# A helical minibinder against an acidic site on an A/B barrel protein

How do we hold on to a surface where carboxylates surround a small hydrophobic patch? Covering the patch releases water, but any acid covered along with it needs a new polar partner. That is the problem posed by our target, a bacterial stress-response A/B barrel domain-containing protein.

Here is the target: MFIHNVFFWLKEKDNEEAKQALLAGLKTLEGIESIQTVYIGTAAATRRPVIDATYDFAEILIFEDEAAHDIYQVHELHKKFVETCSHLWEKVLIYDVEA

And here is the starting minibinder, 76 residues long: SPLREALRYLRAGPRAFRRGVRRLREFIRDFEERERSEGVSEEDRRAFRREVRFRKRSIPASLRAAGAIAAEKLAQ

This is the structural model for those sequences.
């Protein structure tokens, strides 16, 4: 199992239109057929020194294996998402997990 | 080996395709059940048709992507 965890920091955190645009873009990725399971969310309310709750959106994608993940990465829908939405964020952090 | 690597994608591509087909069939079934049980608006029907067309184009893209990666691995 390959788990692709992506965390987004928006350039303009107070811009509701930018938030909705990124969320809409993330939702278009849900249709990519190599994805087994998708979760999209925001930072939970938990606070401890070791918790980074500074991101604006998280997307968690579960793939059966790395090959399914790589198919997602080069999919035309993923390319479209990056082309249309990458101007919205200032930072992306990724944790890929093999389980 | 380049061939072993390519085969991983040639297996994963059809798997993604089959998942897409299954999900599309489920989507259509769920819409038809809603239509029978409570009815749907014309706006809902147009949205449904757009989504079906979209998924029909998207499903083959997973095979194309897998094939492209497999070809790249064989060229290494």
């Amino acid at each position: 199992m390959f788990i692709h965890n992506v965390f987004f920091w928006l350039k303009e955190k107070d811009n509701e239109e930018a938030k909705q645009a990124l969320l809409a873009g993330l939702k278009t990725l849900e249709g990519i057929e190599s994805i087994q399971t998708v979760y999209i969310g925001t930072a939970a309310a938990t606070r401890r020194p070791v918790i980074d709750a500074t991101y604006d959106f998280a997307e968690i994608l579960i793939f059966e294996d790395e090959a399914a993940h790589d198919i997602y990465q080069v999919h035309e829908l993923h390319k479209k998402f990056v082309e249309t939405c990458s101007h919205l964020w200032e930072k992306v952090l990724i944790y890929d997990v093999e389980a | 080996s380049p061939l072993r690597e390519a085969l991983r994608y040639l297996r994963a591509g059809p798997r993604a395709f089959r998942r897409g087909v299954r999900r599309l069939r489920e989507f259509i079934r769920d819409f038809e059940e809603r239509e029978r049980s409570e009815g749907v608006s014309e706006e809902d029907r147009r949205a449904f048709r757009r989504e079906v067309r979209f998924r029909k184009r998207s499903i083959p893209a997973s095979l194309r992507a897998a094939g492209a990666i497999a070809a790249e691995k064989l060229a290494q």

Every structure and binding effect here is predicted by computation, not measured in a laboratory.

The binder uses two helices. The first meets target Glu33, Ser34, Glu64, Asp65, Ala67 and Asp70. The second also reaches Glu33, then crosses target His75 and Glu76 and the hydrophobic pair Ile71 and Val74. Mutations are always in the binder, and each variant is made from and compared with the best design so far, which we call the baseline.

## The acidic edge and positions around the interface

We begin with R15A. Binder Arg15 lies against target Glu64 and forms salt bridges with it and with Asp65. The mutation is predicted to be damaging. Alanine makes no lasting contact, so the likely cost is the loss of a positive partner for these neighbouring acids. We keep the arginine.

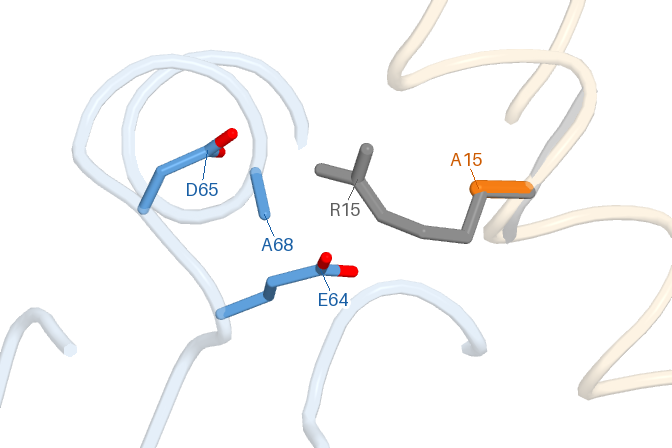
R15A is shown with the old side chain in gray, the new one in orange, and target Glu64, Asp65 and Ala68 in blue. The close-ups each come from a single predicted structure, whose polar contacts are dashed; the description keeps to bonds found in a majority of the models.

R50E reverses a charge on the second helix, where binder Arg50 has no regular contact with the target. Predicted binding is essentially unchanged, and the baseline stays. The glutamate finds no partner either, so this position seems too remote for its charge to matter much.

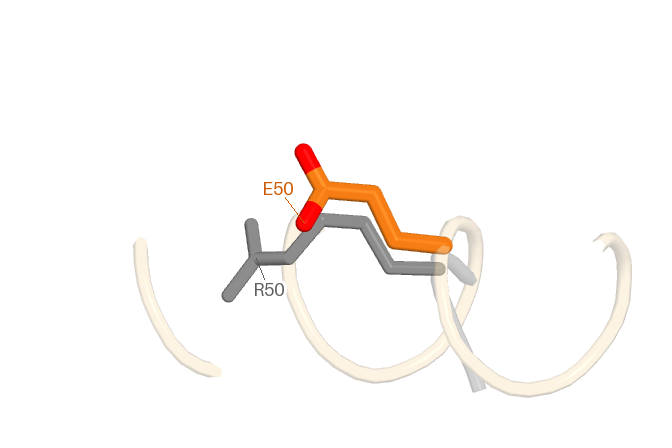
R50E is shown with no target residue near enough to draw.

Now we combine R50E with P14V and R25I. None of the original residues steadily touches the target. This variant scores above the baseline, and all three mutations are carried forward. The new side chains also stay off the target, but binder Ser62 gains hydrogen bonding to target His75. Since R50E alone makes little difference, the other mutations probably contribute, perhaps by adjusting the first helix, though we cannot separate them.

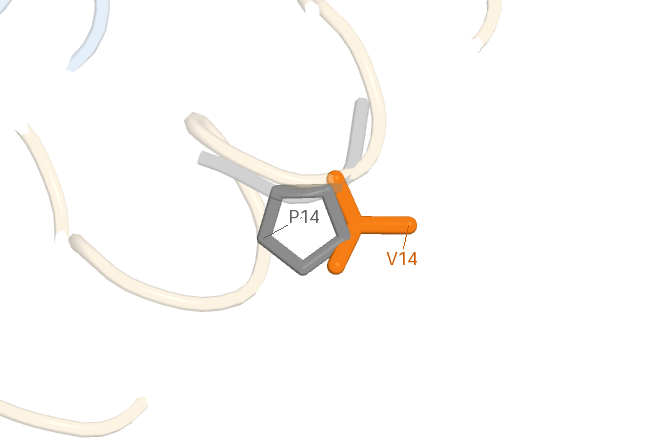
P14V appears without any target residue in range.

Next come R49F, F54L and A75S. Of the binder residues replaced, only Phe54 rests on the target, at Leu77. Predicted binding is improved, and this becomes the baseline. None of the replacements makes a steady contact. Binder Arg57 now packs against target Glu76, while binder Arg23 loses its hydrogen bond to the backbone of target Gln36. These shifts do not clearly explain the gain.

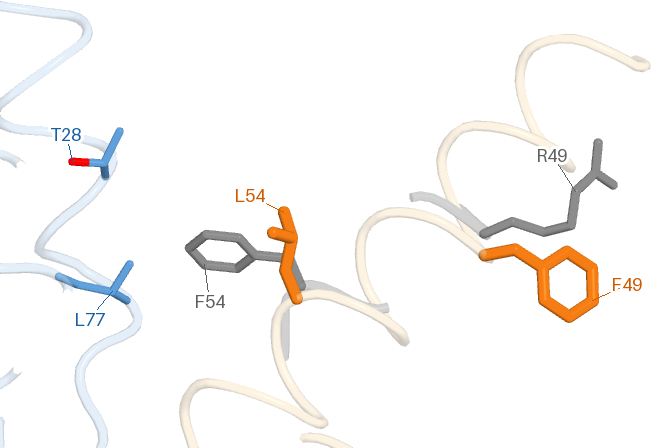
F54L and R49F are shown with target Thr28 and Leu77.

## The central face, from target Glu33 to Ile71

Consider A12E, A16L and R23K. Binder Ala12 sits on target Ala67, Ala16 on target Glu33 and Ser34, and Arg23 only grazes target Ile35 and Gln36. The variant scores below the baseline. The new Glu12 and Leu16 both reach target Ile71, but Glu12 lands near target Glu64 and Asp65, and binder Arg15 loses its bridge to Asp65. Lys23 has no steady partner. Repulsion between acids plausibly outweighs the added packing.

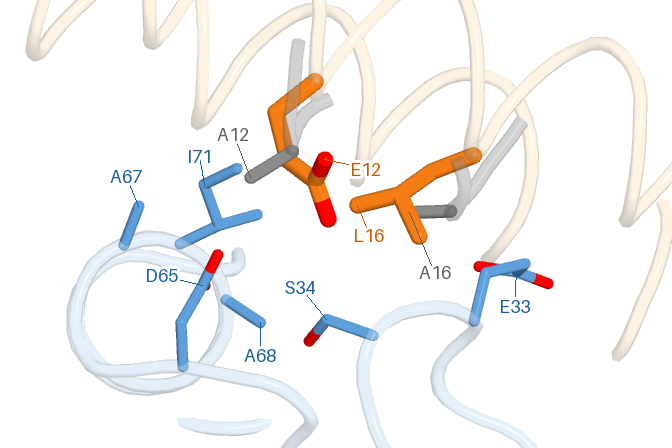
A12E and A16L are shown among target Glu33, Ser34, Asp65, Ala67 and Ile71.

Y9A, S58T and I69V involve both helices. Binder Tyr9 lies on target Ala67 and Asp70, hydrogen bonding to the latter; Ser58 hydrogen bonds to target Glu33 and His75; Ile69 covers target Asp70, Ile71 and Val74. Predicted binding is greatly reduced. Ala9 hardly reaches the target, Val69 gives up target Ile71, and Thr58 trades its hydrogen bonds for packing on target Leu77. Binder Ile59 also leaves target Glu33. Lost packing and lost polar pairing probably both contribute.

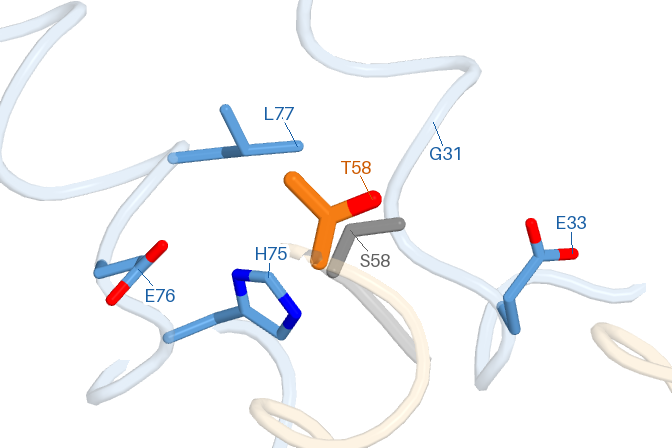
S58T is shown beside target Glu33, His75, Glu76 and Leu77.

With R15H, A61V and A66V, we change the arginine paired with target Glu64 and Asp65, the alanine against target His75 and Glu76, and the alanine on target Ile71. The combination is predicted to be severely damaging. No reliable bound arrangement emerges, so we cannot read new contacts. Branched valines may crowd these close approaches, and histidine is usually a poor substitute for arginine's charge.

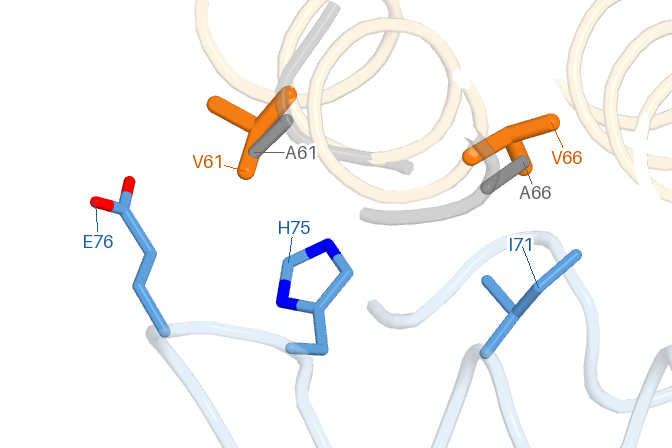
A61V and A66V are shown with target Ile71, His75 and Glu76.

S62R replaces just the binder serine that hydrogen bonds to target Glu33 and His75. It scores far below the baseline. Yet the new contacts look attractive: arginine keeps a hydrogen bond to His75 and forms salt bridges with target Glu33 and Glu76. Meanwhile, binder Ser58 exchanges its backbone hydrogen bond to His75 for a side-chain one, and binder Arg57 leaves Glu76. The likely lesson is that this spot suits a small residue, and that extra salt bridges need not repay the disturbance.

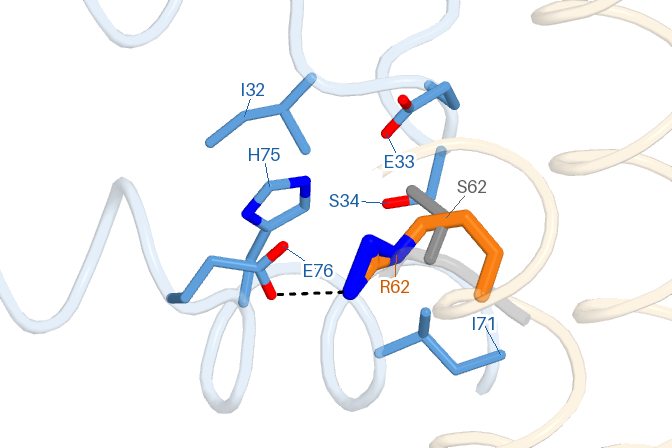
S62R is shown among target Glu33, Ser34, Ile71, His75 and Glu76.

Take R15H with G20H and R57N. Binder Arg15 pairs with target Glu64 and Asp65, Gly20 brushes target Glu33, and Arg57 forms a salt bridge with target Glu76. Predicted binding is sharply reduced. His15 offers only a hydrogen bond to Glu64, His20 still just brushes Glu33, and Asn57 has no partner. Binder Ser58 and Ile59 also lose their hydrogen bonds to the target. Those losses and the missing charge at position 15 are plausible causes.

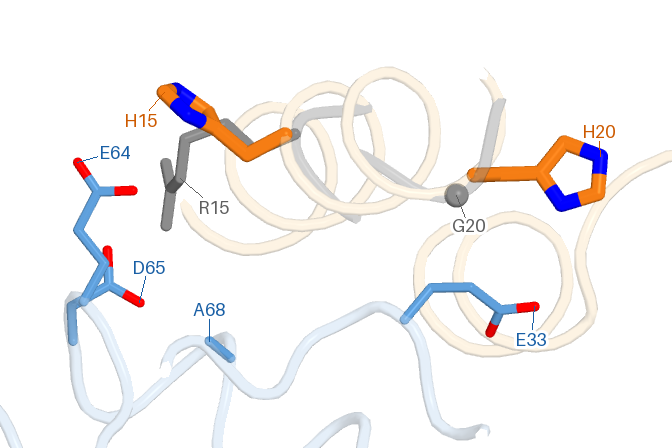
R15H and G20H are shown near target Glu33, Glu64, Asp65 and Ala68.

## The hydrophobic patch and its neighbours

Y9F, R23H and A65M come together. Binder Tyr9 hydrogen bonds to target Asp70, Arg23 skims target Ile35 and Gln36, and Ala65 lightly touches target Ile71 and Val74. This variant scores far below the baseline and cannot be placed on the target with confidence. Phenylalanine lacks the hydroxyl that serves Asp70, and methionine may need more room than is available, but both explanations are conjecture.

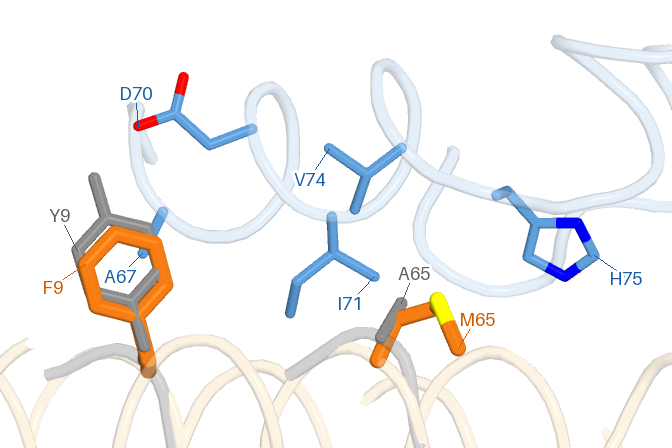
Y9F and A65M are shown with target Ala67, Asp70, Ile71, Val74 and His75.

A65I changes that same lightly touching alanine, here alongside R15N and I59T. Binder Arg15 bridges to the target's acidic pair, while Ile59 lies against target Glu33 and hydrogen bonds to it through its backbone. The set is predicted to be highly damaging. Ile65 does pack against target Ile71 and His75. However, Asn15 makes only a hydrogen bond to target Glu64, and Thr59 scarcely meets Glu33. Added hydrophobic contact apparently cannot make up for the weakened polar pairing.

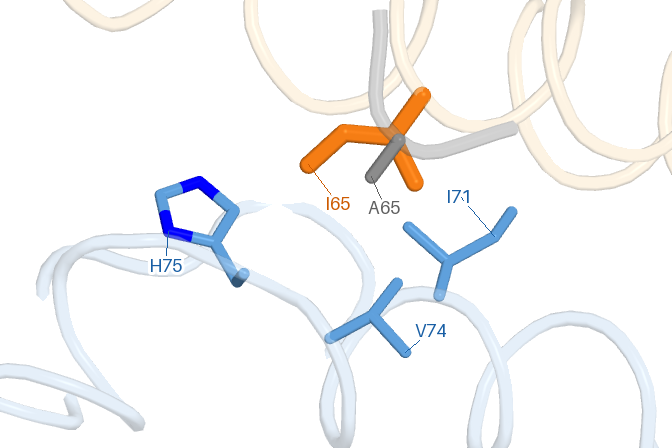
A65I is shown beside target Ile71, Val74 and His75.

E35L, P60A and S75A all alter binder residues without steady target contacts, the last restoring an original alanine. Predicted binding is greatly reduced, and the modelled complex is too uncertain to interpret. The baseline's contacts do not explain this. An effect on the binder's own shape is possible, but we cannot assign it to any one mutation.

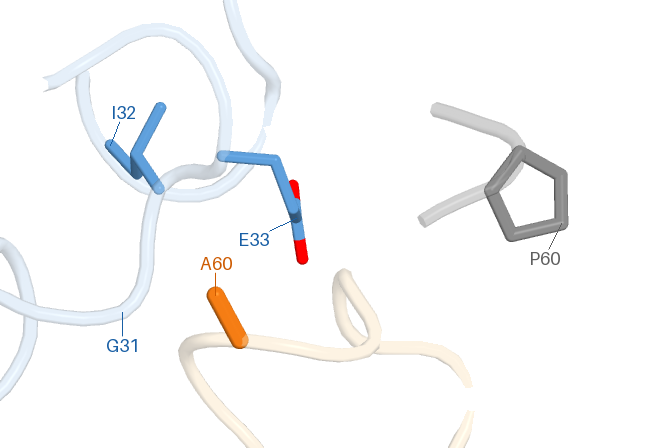
P60A is shown near target Gly31, Ile32 and Glu33, with the variant overlaid on the baseline's pose.

## Around target Glu33 and Ser34

We turn to Y9N, A16H and S62T. Binder Tyr9 covers target Ala67 and Asp70, Ala16 meets target Glu33 and Ser34, and Ser62 links target Glu33 and His75. The variant is predicted to be damaging. His16 and Thr62 keep their predecessors' partners, whereas Asn9 makes only glancing contact and binder Ala12 comes off Ala67. Losing the aromatic ring is a reasonable suspect, although the other mutations may share the cost.

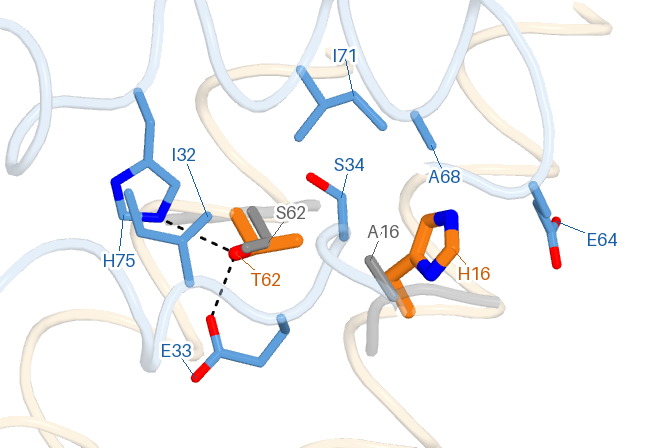
S62T and A16H are shown among target Glu33, Ser34, Glu64, Ile71 and His75.

In R19Y, I59L and A66V, the original binder Arg19 hydrogen bonds to the backbone of target Glu33, Ile59 also engages Glu33, and Ala66 rests on target Ile71. The result scores far below the baseline. Leu59 and Val66 retain the old contacts, while Tyr19 switches to target Glu64 and binder Arg57 loses target Glu76. The missing backbone bond may matter, or the retained contacts may conceal a poorer fit.

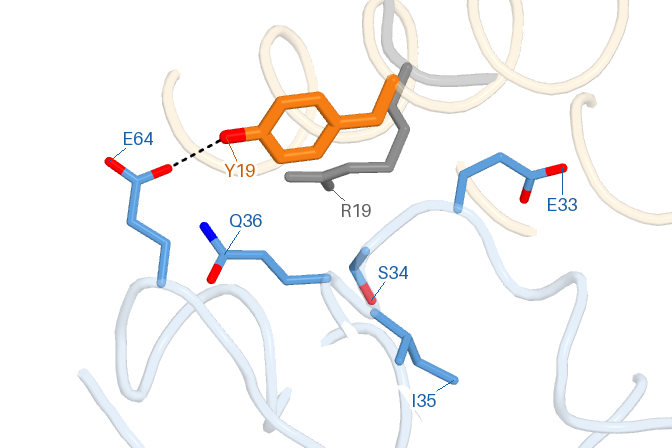
R19Y is shown with target Glu33, Ser34, Ile35, Gln36 and Glu64.

Y9K, I59N and S62W replace the tyrosine on target Ala67 and Asp70, the isoleucine on target Glu33, and the serine between target Glu33 and His75. Predicted binding is severely reduced, with no dependable placement of the binder. Tryptophan is probably too bulky for the serine's space, though the other mutations also remove hydrophobic surface.

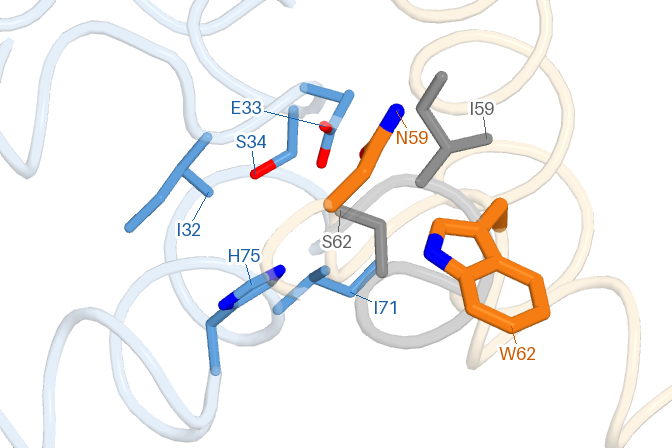
S62W and I59N are shown near target Glu33, Ser34, Ile71 and His75, with the variant superimposed on the baseline's pose.

## Along the second helix

Now we try A12G, R57Y and S58D. Binder Ala12 touches target Ala67, Arg57 pairs with target Glu76, and Ser58 hydrogen bonds to target Glu33 and His75. Together they are predicted to be very damaging, and the binding geometry is unresolved. Aspartate would bring a negative charge close to Glu33, and glycine could loosen the first helix; either might contribute.

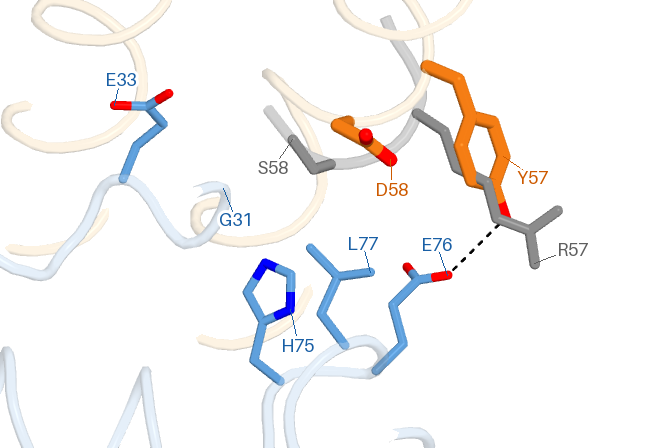
S58D and R57Y are shown with target Glu33, His75, Glu76 and Leu77.

I69Q comes with A16E and R19K. Binder Ile69 spans target Asp70, Ile71 and Val74, Ala16 lies on target Glu33 and Ser34, and Arg19 bonds to the backbone of that glutamate. This variant scores far below the baseline. Gln69 hydrogen bonds to the Asp70 backbone but loses Ile71. Lys19 pairs with target Glu64, and Glu16 sits close to that same acid. Charge repulsion and poorer coverage of the hydrophobic patch are both likely costs.

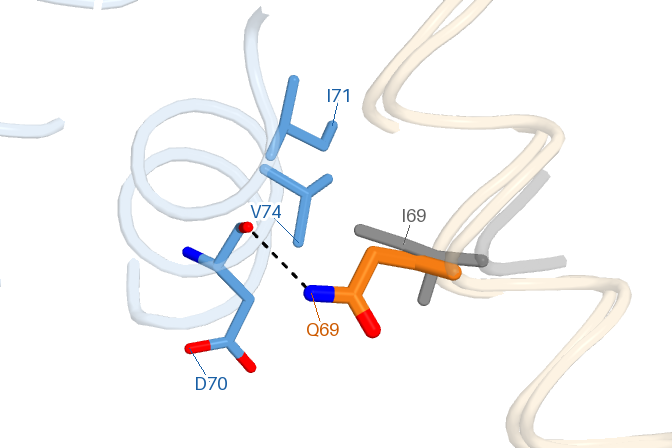
I69Q is shown beside target Asp70, Ile71 and Val74.

R57I, on its own, replaces the binder arginine that packs against target Glu76 and forms a salt bridge with it. The mutation is predicted to be tolerated, with no clear gain, so the baseline keeps Arg57. Isoleucine just grazes target Leu77, and binder Ala65 settles against target Val74. The salt bridge appears dispensable, which suggests that its loss alone does not explain the earlier setbacks.

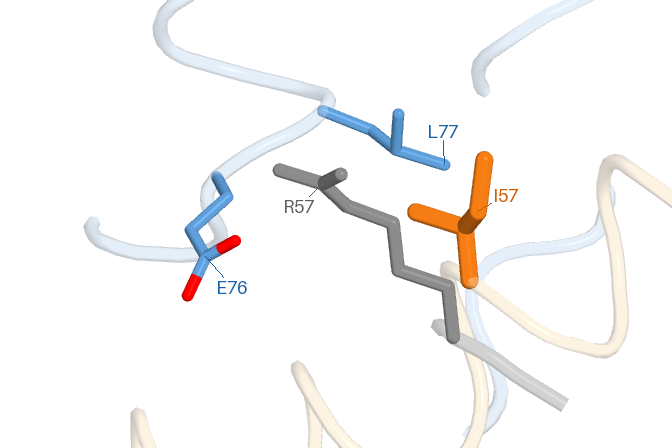
R57I is shown with target Glu76 and Leu77.

P60V replaces binder Pro60, which has no steady target contact but lies between the contacting residues Ile59 and Ala61. The mutation is predicted to be advantageous, and we keep it. Valine makes no steady contact either, and binder Arg64 loses a salt bridge to target Glu76, so contacts do not account for the gain. Removing proline restores a backbone NH and may help the helix present its neighbours. That remains tentative, because the variant containing P60A fares badly, albeit with two other mutations.

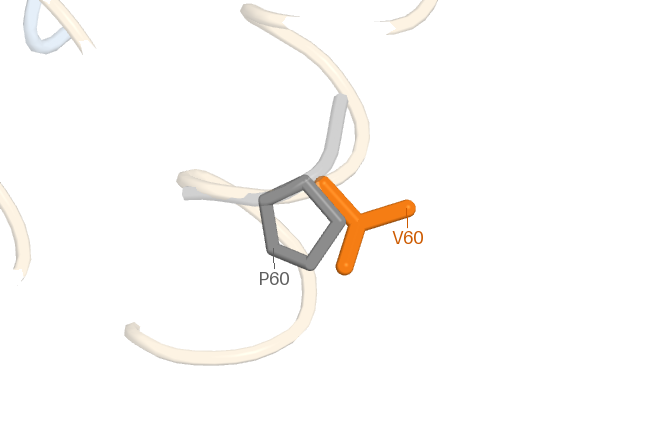
P60V is shown with no target residue close enough to include.

## The interface as a whole

The P60V variant is the best design overall, and its predicted binding is greatly improved over the start. It carries P14V, R25I, R49F, R50E, F54L, P60V and A75S.

Its sequence is: SPLREALRYLRAGVRAFRRGVRRLIEFIRDFEERERSEGVSEEDRRAFFEEVRLRKRSIVASLRAAGAIAAEKLSQ

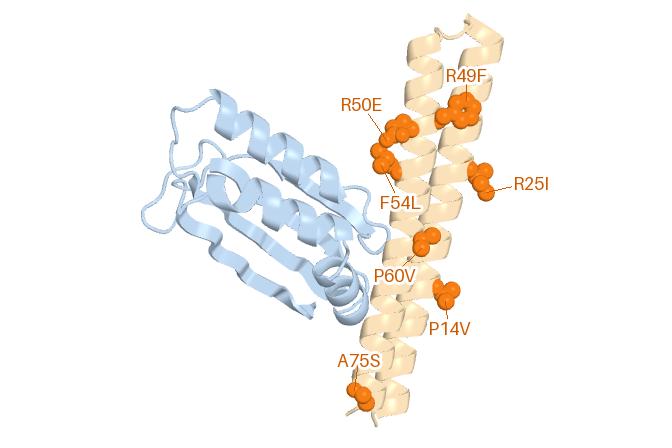
The whole final complex shows the target in pale blue, the binder in pale orange, and the side chains changed from the start as orange spheres.

This interface is confidently predicted, yet none of the retained mutations steadily touches the target. We infer that they help by supporting the contact face that is already there.

So what does this target want? On the binder's first helix, the predictions favor a long, positive side chain at position 15 for target Glu64 and Asp65, a preference tested by a single mutation. With less certainty, because the mutations come in groups, they favor Tyr9 over target Ala67 and Asp70, Arg19 reaching target Glu64 and the Glu33 backbone, and small alanines at 12 and 16.

On the second helix, they favor small hydroxyl side chains at 58 and 62 for target Glu33 and His75, with binder Ile59 alongside. Binder Ala61, Ala65 and Ala66 appear to allow a close approach, while Ile69 covers target Ile71 and Val74. Position 57 accepts either arginine or isoleucine.

The predictions argue against placing acids at binder positions 12, 16 or 58, putting a bulky residue at 62, or trading established polar pairs for extra packing. They favor preserving this contact face and exploring the supporting positions around it.